The starting design is a 115-residue nanobody modelled against a bacterial diguanylate cyclase, with CDR2 lying along a target helix and CDR3 reaching a nearby loop. The structures and the direction of every binding change come from computation, and no measurement has confirmed them.

Target sequence: MLARQAHTDPLTGVGNRRHFFEEAARELSRSRRNDKPLAMLMLDIDRFKGINDAYGHDAGDAVLRALCATSLATVRTIDVFARIGGEEFAVLLPETAVKEAEPVAERLRARLAVTPVDLPGGKSVSFTVSVGVSAMRPGEDSCEEILKRADKALYEAKAAGRNRVHISNE

Starting nanobody: QVQLVESGGALVQPGGSLRLSCAASGFTSRFSVMRWYRQAPGKEREWVAGMAREEGYISYEDSVKGRFTISRDDARNTVYLQMNSLKPEDTAVYYCNVQDSDQYWGQGTQVTVSS

The predicted pose of the binder on its target:
């Protein structure tokens, strides 16, 4: 009970920031030991404030829950999906090179974009996400640096018009 | 200027079929998401179907699954909705919605299903 509360997001039930980094550290160490690739995604809901402003915070909460449900149904069991901020999510992709991570990011983006969220009162809302992708560099030992590159790539996806995937260039 | 024009709406008997088209013009790029909505008299507009260009994901509202098919023709920059086994409750104005960075809406086309 207490360990789960420390590692899960109470709204969505997915892993939280602490859970993500603990699992990422384990998988990074494993990837280095076994000479296997590792990738990370950073996702952000496009124009989330606009959804809250137009439909209220209960609608925003419904969008967050729907994002998590669809994302968990899209990634592999060995992948780690976590909410690391208010509208920000991270995915850890063990044994995944950047060429393999790009299709995963695109599947998440595309599937979310065509899965409307049911709201109270019989209404629905559509949303999109922007995604940044990064991969472990040879000899890298910092999960925070890998995720920081994904976050920079996410920023570039947003700057390019949102609703897209951008891959880190380093 | 981006414009979407729906066509193909008609009066049809229950059990009939129609194919709606949504022709897009004034675009500089292809859309990543294409959707159909409908609005029956006195009701809120509701989502019917959606399609992502990449990966080919398609989803449908439960009441139209197995009867409606969304598709596209990239050469004509057109989105389609094939509607089979039409029911009176499918009566509505049907709207095309496409999205890249921004969303765009068509004017709508009327579908009426009645004896």

Numbering runs sequentially along each chain and follows no antibody scheme. In CDR2, Ala52, Glu54, Glu55 and Tyr57 cover the target helix from Glu106 to Arg111, while Ser59 hydrogen bonds to the backbone of target Val114. In CDR1, Val33 rests against target Ala113, Arg35 hydrogen bonds to that residue's backbone, and Ser32 bonds to target Asn163.

CDR3 meets the target loop containing Gly161, Asn163 and Arg164 through Asp100 and Ser101, with Asp100 forming a salt bridge to the arginine. Framework residues Tyr37, Glu44 and Trp47 reach target Ser126, Lys123 and Pro116, respectively. Each round changes the best design so far, which I call the parent, and is compared with it.

Round 1 makes Glu55Asp, which ranks about level with the parent. The glutamate lies against target Glu106, Arg107 and Ala110. The shorter aspartate keeps Arg107 and forms a salt bridge with target Arg111, but the whole nanobody shifts as well. Binder Val33 gains contact with target Ala110 and Val114, and binder Glu44 pairs with target Lys123, while binder Tyr57, Ser59 and Ser101 each give something up. The gains and losses appear to cancel, and the parent stays.

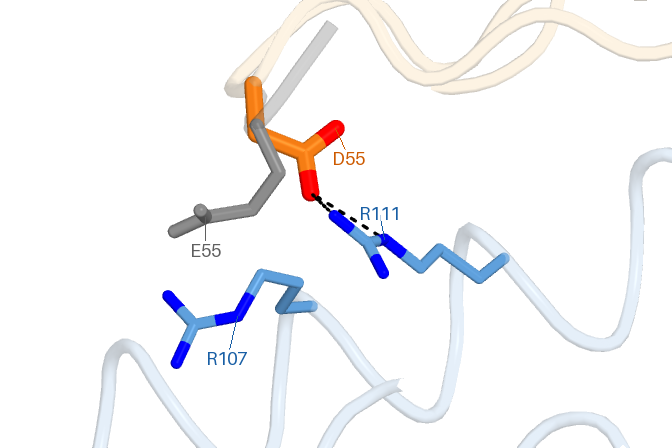
Glu55Asp near target Arg107 and Arg111, with the old binder laid onto the new pose, the old side chain gray, the new one orange and the target's residues blue. Only one of the repeated predictions is pictured each time, with dashes for its possible hydrogen bonds; a bond that most other predictions lack is treated as absent in the text.

Round 2 tries Arg35Trp + Tyr57Trp, and the pair ranks far lower. The variant cannot be placed reliably on the target, so only the old contacts offer clues. Tryptophan cannot reproduce the long, flexible reach of arginine to the backbone of target Ala113, and it may be too broad for the space Tyr57 fills among target Arg107, Ala110 and Arg111. Either change could be responsible, and neither is kept.

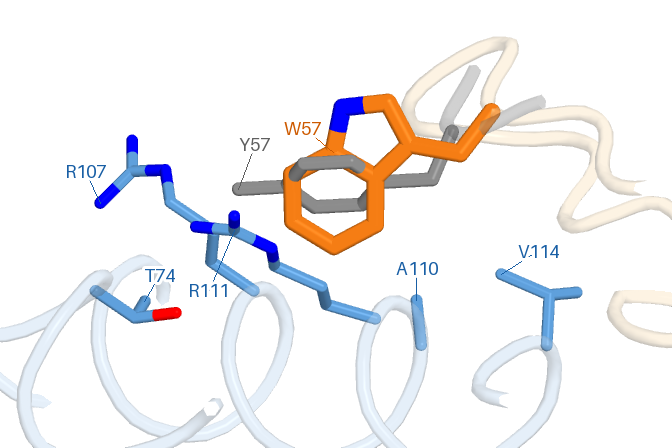
Tyr57Trp beside target Thr74, Arg107, Ala110, Arg111 and Val114.

With Glu55Thr + Ser101Pro in round 3, binding is predicted to be much weaker. Again there is no dependable pose. In the parent, Ser101 hydrogen bonds to target Arg164 and the backbone of target Gly161. Proline has no hydroxyl or backbone NH to offer and also constrains the loop. Threonine, meanwhile, removes the charge at 55 and shortens its reach toward the helix. Both are plausible costs, and the pair is dropped.

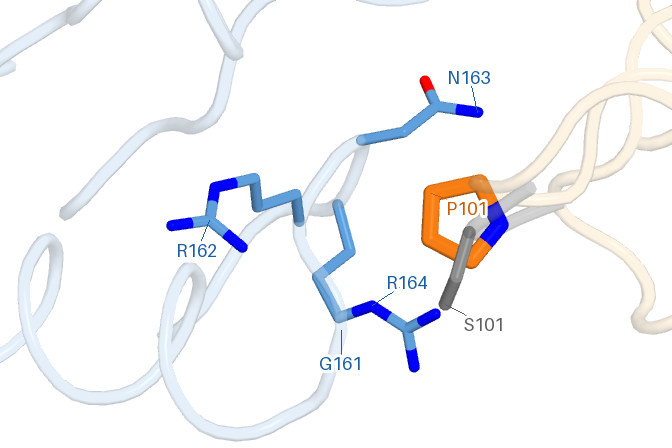
Ser101Pro, laid onto the earlier design's pose, near target Gly161, Arg162, Asn163 and Arg164.

Round 4 is Val33Ile, which ranks higher. Valine touches target Ala113, and isoleucine, one carbon larger, keeps that contact while extending to target Val114. Elsewhere, binder Glu44 gains a salt bridge to target Lys123 and binder Tyr37 loses its hydrogen bond to target Ser126. This is a single change, so the gain belongs to it, most likely through fuller coverage of the nonpolar end of the helix. Ile33 goes into the parent.

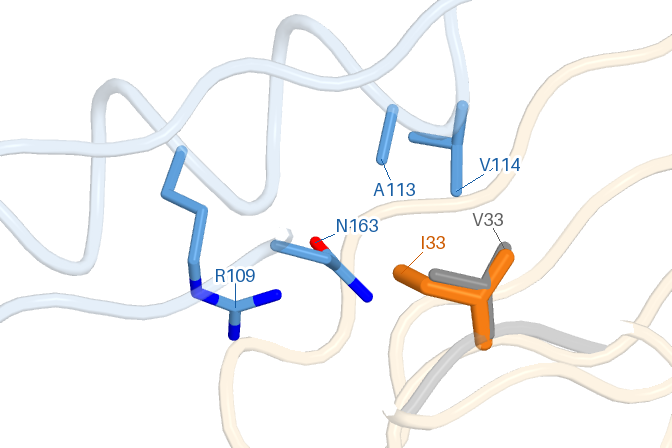
Val33Ile among target Arg109, Ala113, Val114 and Asn163.

In round 5, Ala52Thr + Gln99Glu ranks far worse. No trustworthy pose emerges. Ala52 sits against target Ala110, a methyl-to-methyl sort of fit that may leave no room for a branched, polar threonine. Gln99 only grazes target Thr128 and Asn163, but glutamate would put a charge beside these neutral residues, perhaps with nothing to compensate for the water it sheds. The parent is unchanged.

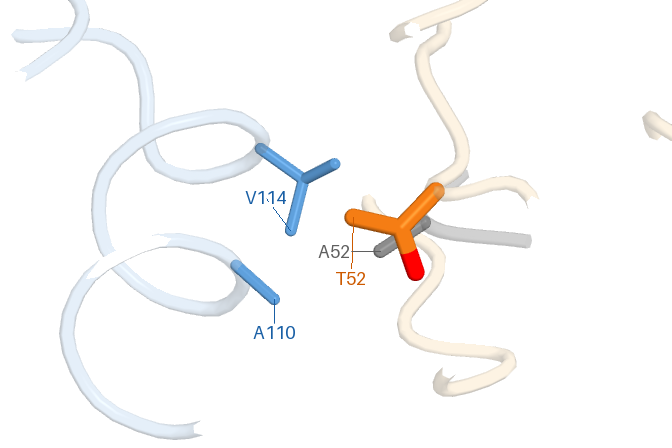
Ala52Thr next to target Ala110 and Val114.

Round 6 brings Ser59Val + Asp100Glu and is predicted to improve binding. Position 59 trades a hydrogen bond to the backbone of target Val114 for nonpolar contact with that residue. Asp100 has a backbone hydrogen bond to target Asn163, but in this parent it no longer shows the starting salt bridge to target Arg164. The longer glutamate keeps the hydrogen bond and restores the bridge. Either change could supply the gain, and both are carried forward.

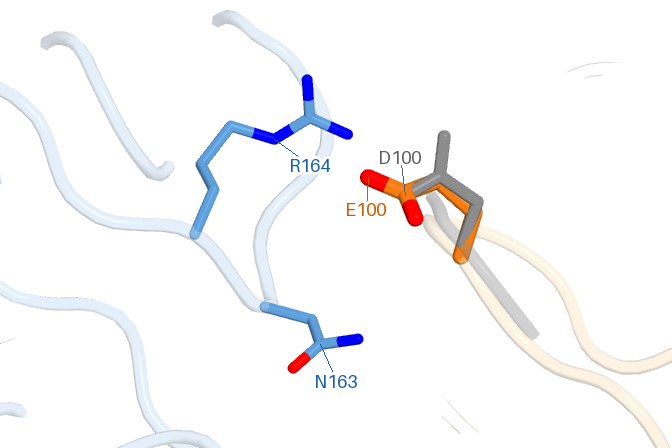
Asp100Glu with target Asn163 and Arg164.

Val59Ser + Gln99Glu, in round 7, ranks much lower and is set aside. The model gives no reliable placement. Serine gives up the valine's nonpolar contact with target Val114, but earlier parents sit well enough with serine there. Suspicion therefore falls more on Glu99, which this round shares with round 5, although it has not been tested alone.

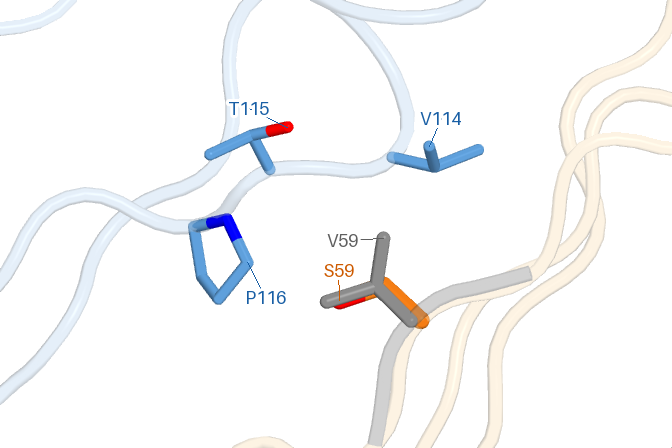
Val59Ser near target Val114, Thr115 and Pro116.

Round 8 repeats Ala52Thr + Gln99Glu on the current parent, and it is predicted to impair binding severely. The pose is once more unresolved, so having Val59 and Glu100 in place does not rescue the pair. Crowding at target Ala110 and an unpartnered charge near target Thr128 and Asn163 remain the likely explanations. The parent keeps Ala52 and Gln99.

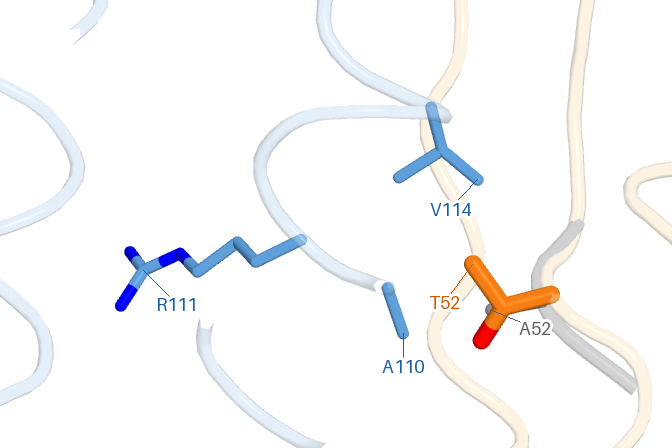
Ala52Thr, laid onto the earlier design's pose, by target Ala110, Arg111 and Val114.

For round 9 the changes are Ser32Tyr + Tyr57Gly, and the result ranks far below the parent. The complex is too uncertain to read new contacts from. Glycine removes the whole ring that covers target Arg107, Ala110 and Arg111 and makes CDR2 more flexible. At 32, a bulky tyrosine replaces a small serine that hydrogen bonds to target Asn163. One change may leave a hole and the other may cause crowding, and both are discarded.

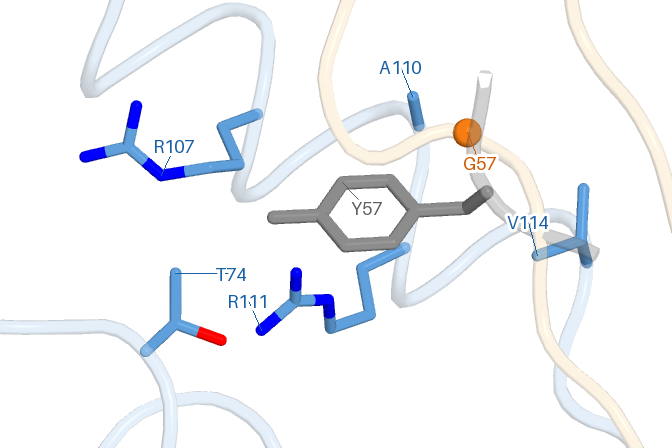
Tyr57Gly with target Thr74, Arg107, Ala110, Arg111 and Val114.

Round 10 tests Val59Phe alone, which is predicted to bind far more weakly. Valine fits against target Val114, whereas with phenylalanine no convincing pose is found. Both side chains are hydrophobic, so size or shape is the likely problem: a site that accepts serine and valine seems unable to take an aromatic ring. Val59 stays.

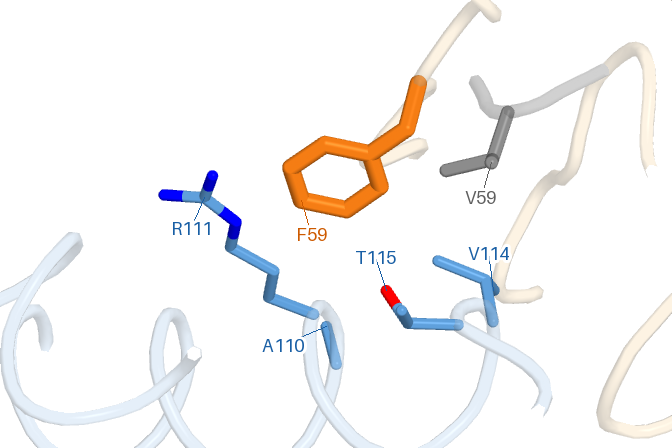
Val59Phe near target Ala110, Arg111, Val114 and Thr115.

Round 11 combines Glu55Asp + Val59Ser, and this variant ranks better. In the parent, Glu55 touches target Arg107 and Ala110 but brings its charge close to the like charge of target Glu106. Aspartate lies against Glu106 and Ala110 without that close approach of charges, which may ease the repulsion. Ser59 now hydrogen bonds to target Thr115, a different partner from the one it has at the start.

The rest of the interface adjusts too. Binder Phe31 comes to lie against target Arg109, and its backbone bonds to both Arg109 and Asn163. Binder Tyr57 leaves target Arg107, Glu100 loses its bond to target Asn163, and Ser101 loses its bond to target Gly161. Glu55Asp alone makes no real difference in round 1, so the benefit may depend on Ser59 or on the changes acquired since. Both are kept.

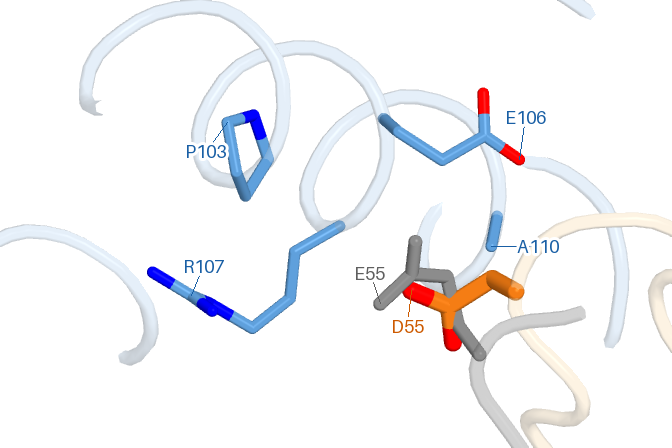
Glu55Asp beside target Pro103, Glu106, Arg107 and Ala110.

In round 12, Glu54Asp + Ser101Asp ranks far lower and is not adopted. It yields no reliable pose. Glu54 rests against target Glu106, and shortening it could lose that contact or bring the two charges into conflict. Ser101 in this parent hydrogen bonds to target Arg47 through both its backbone and its side chain. An aspartate near an arginine looks reasonable on paper, so the old contacts do not clearly explain the drop.

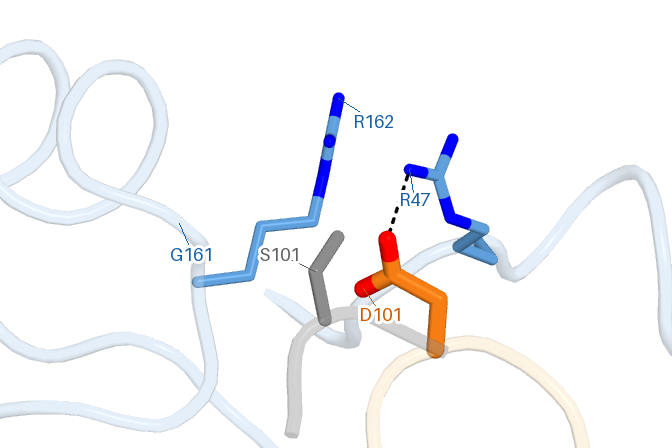
Ser101Asp near target Arg47, Gly161 and Arg162.

Ser59Gly is the only change in round 13, and it is predicted to impair binding greatly. The hydroxyl that bonds to target Thr115 is gone, and the nanobody no longer settles into a clear position. Losing that bond cannot be the whole story, because valine works here without a hydroxyl. More likely, position 59 needs a small side chain to occupy the space or steady the backbone. The parent retains serine.

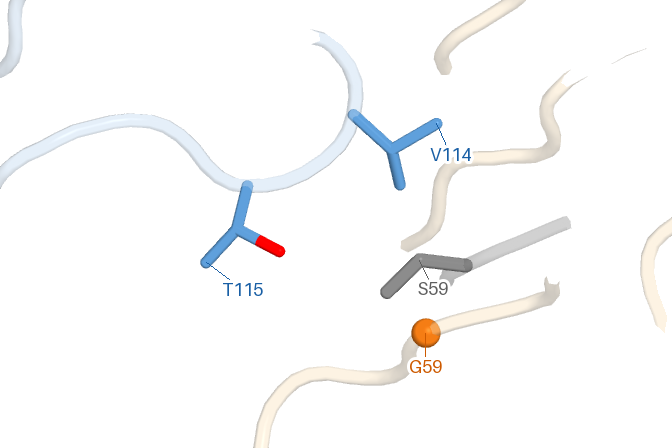
Ser59Gly next to target Val114 and Thr115.

Round 14 makes Phe31Tyr + Glu100Asp, which is predicted to bind more tightly. Tyrosine preserves the phenylalanine's contacts, lying against target Arg109 and Arg164 with backbone hydrogen bonds to target Arg109 and Asn163. Its hydroxyl has no evident partner. Glu100 by now only brushes target Asn163, whereas aspartate regains the salt bridge to target Arg164. Binder Ser101 switches from target Arg47 back to the backbone of Gly161, and binder Tyr57 loses touch with target Ala110.

The restored bridge is an appealing explanation, though the two changes are not separated. Since lengthening this same acid restores the bridge in round 6, the better length seems to depend on how the nanobody sits. Both changes enter the parent.

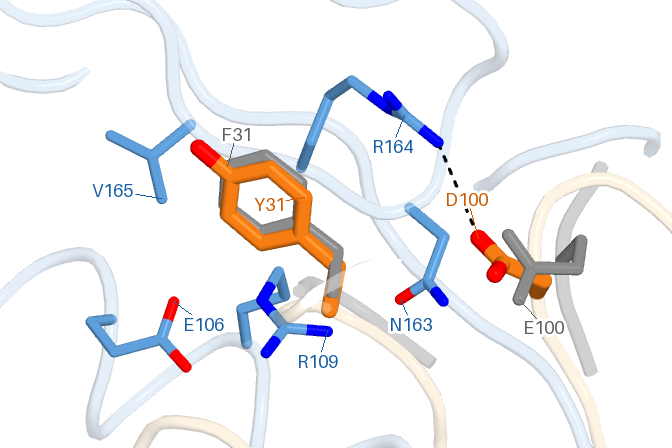
Phe31Tyr + Glu100Asp with target Glu106, Arg109, Asn163, Arg164 and Val165.

Round 15 tries Arg35Tyr + Tyr57Phe, and it ranks much worse, leaving the parent in place. Its placement on the target is uncertain. Phenylalanine keeps the ring that lies against target Arg111 and Val114 and removes only a hydroxyl. Tyrosine at 35 is the more drastic change, replacing the arginine that bonds to the backbone of target Ala113. That makes it the stronger suspect, but as in round 2, positions 35 and 57 change together.

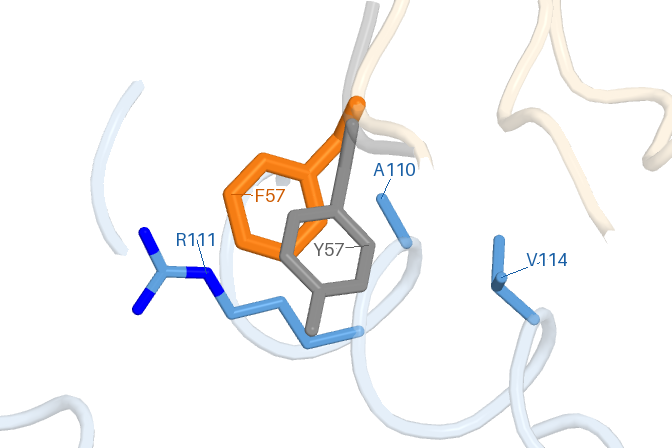
Tyr57Phe, laid onto the earlier design's pose, beside target Ala110, Arg111 and Val114.

The best design overall is the one from round 14, which ranks far higher than the start and has a confidently predicted interface. Its net changes are Phe31Tyr + Val33Ile + Glu55Asp, with positions 59 and 100 back at their original residues.

Final nanobody: QVQLVESGGALVQPGGSLRLSCAASGFTSRYSIMRWYRQAPGKEREWVAGMAREDGYISYEDSVKGRFTISRDDARNTVYLQMNSLKPEDTAVYYCNVQDSDQYWGQGTQVTVSS

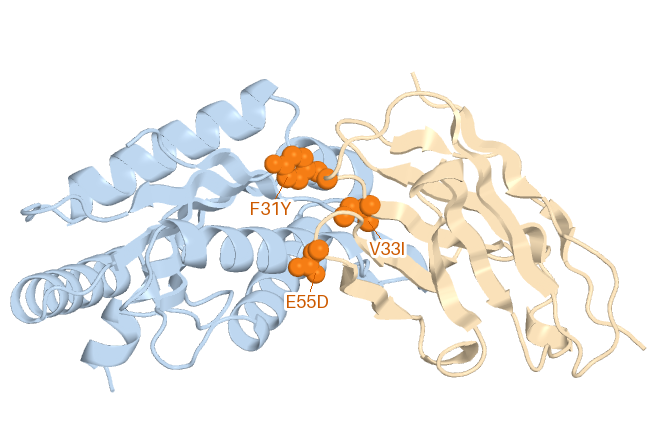
The whole final complex, with the target pale blue, the binder pale orange and the side chains that differ from the start shown as orange spheres.

The predictions favor a binder that covers the target's nonpolar Ala110, Ala113 and Val114 with closely fitted side chains. Isoleucine at binder position 33 has the most direct support, with Ala52 and Tyr57 alongside it and framework Trp47 covering target Val114 through Pro116. Position 59 suits a small residue, serine or valine, and both glycine and phenylalanine should be avoided.

Around that patch, the favored design has an aromatic residue at 31 against target Arg109 and Arg164, Arg35 bonding to the backbone of target Ala113, and aspartate at 55, which seems to keep its charge clear of target Glu106. In CDR3 it has an acid at 100 of the right length to reach target Arg164, a serine at 101 for the Gly161 loop, and a neutral glutamine at 99 against target Thr128. Glutamate at 99, aromatics at 35, threonine at 52 and replacements for Tyr57 or Ser101 appear only in variants that rank far lower. They are sensible to avoid, bearing in mind that each was tested only in combination.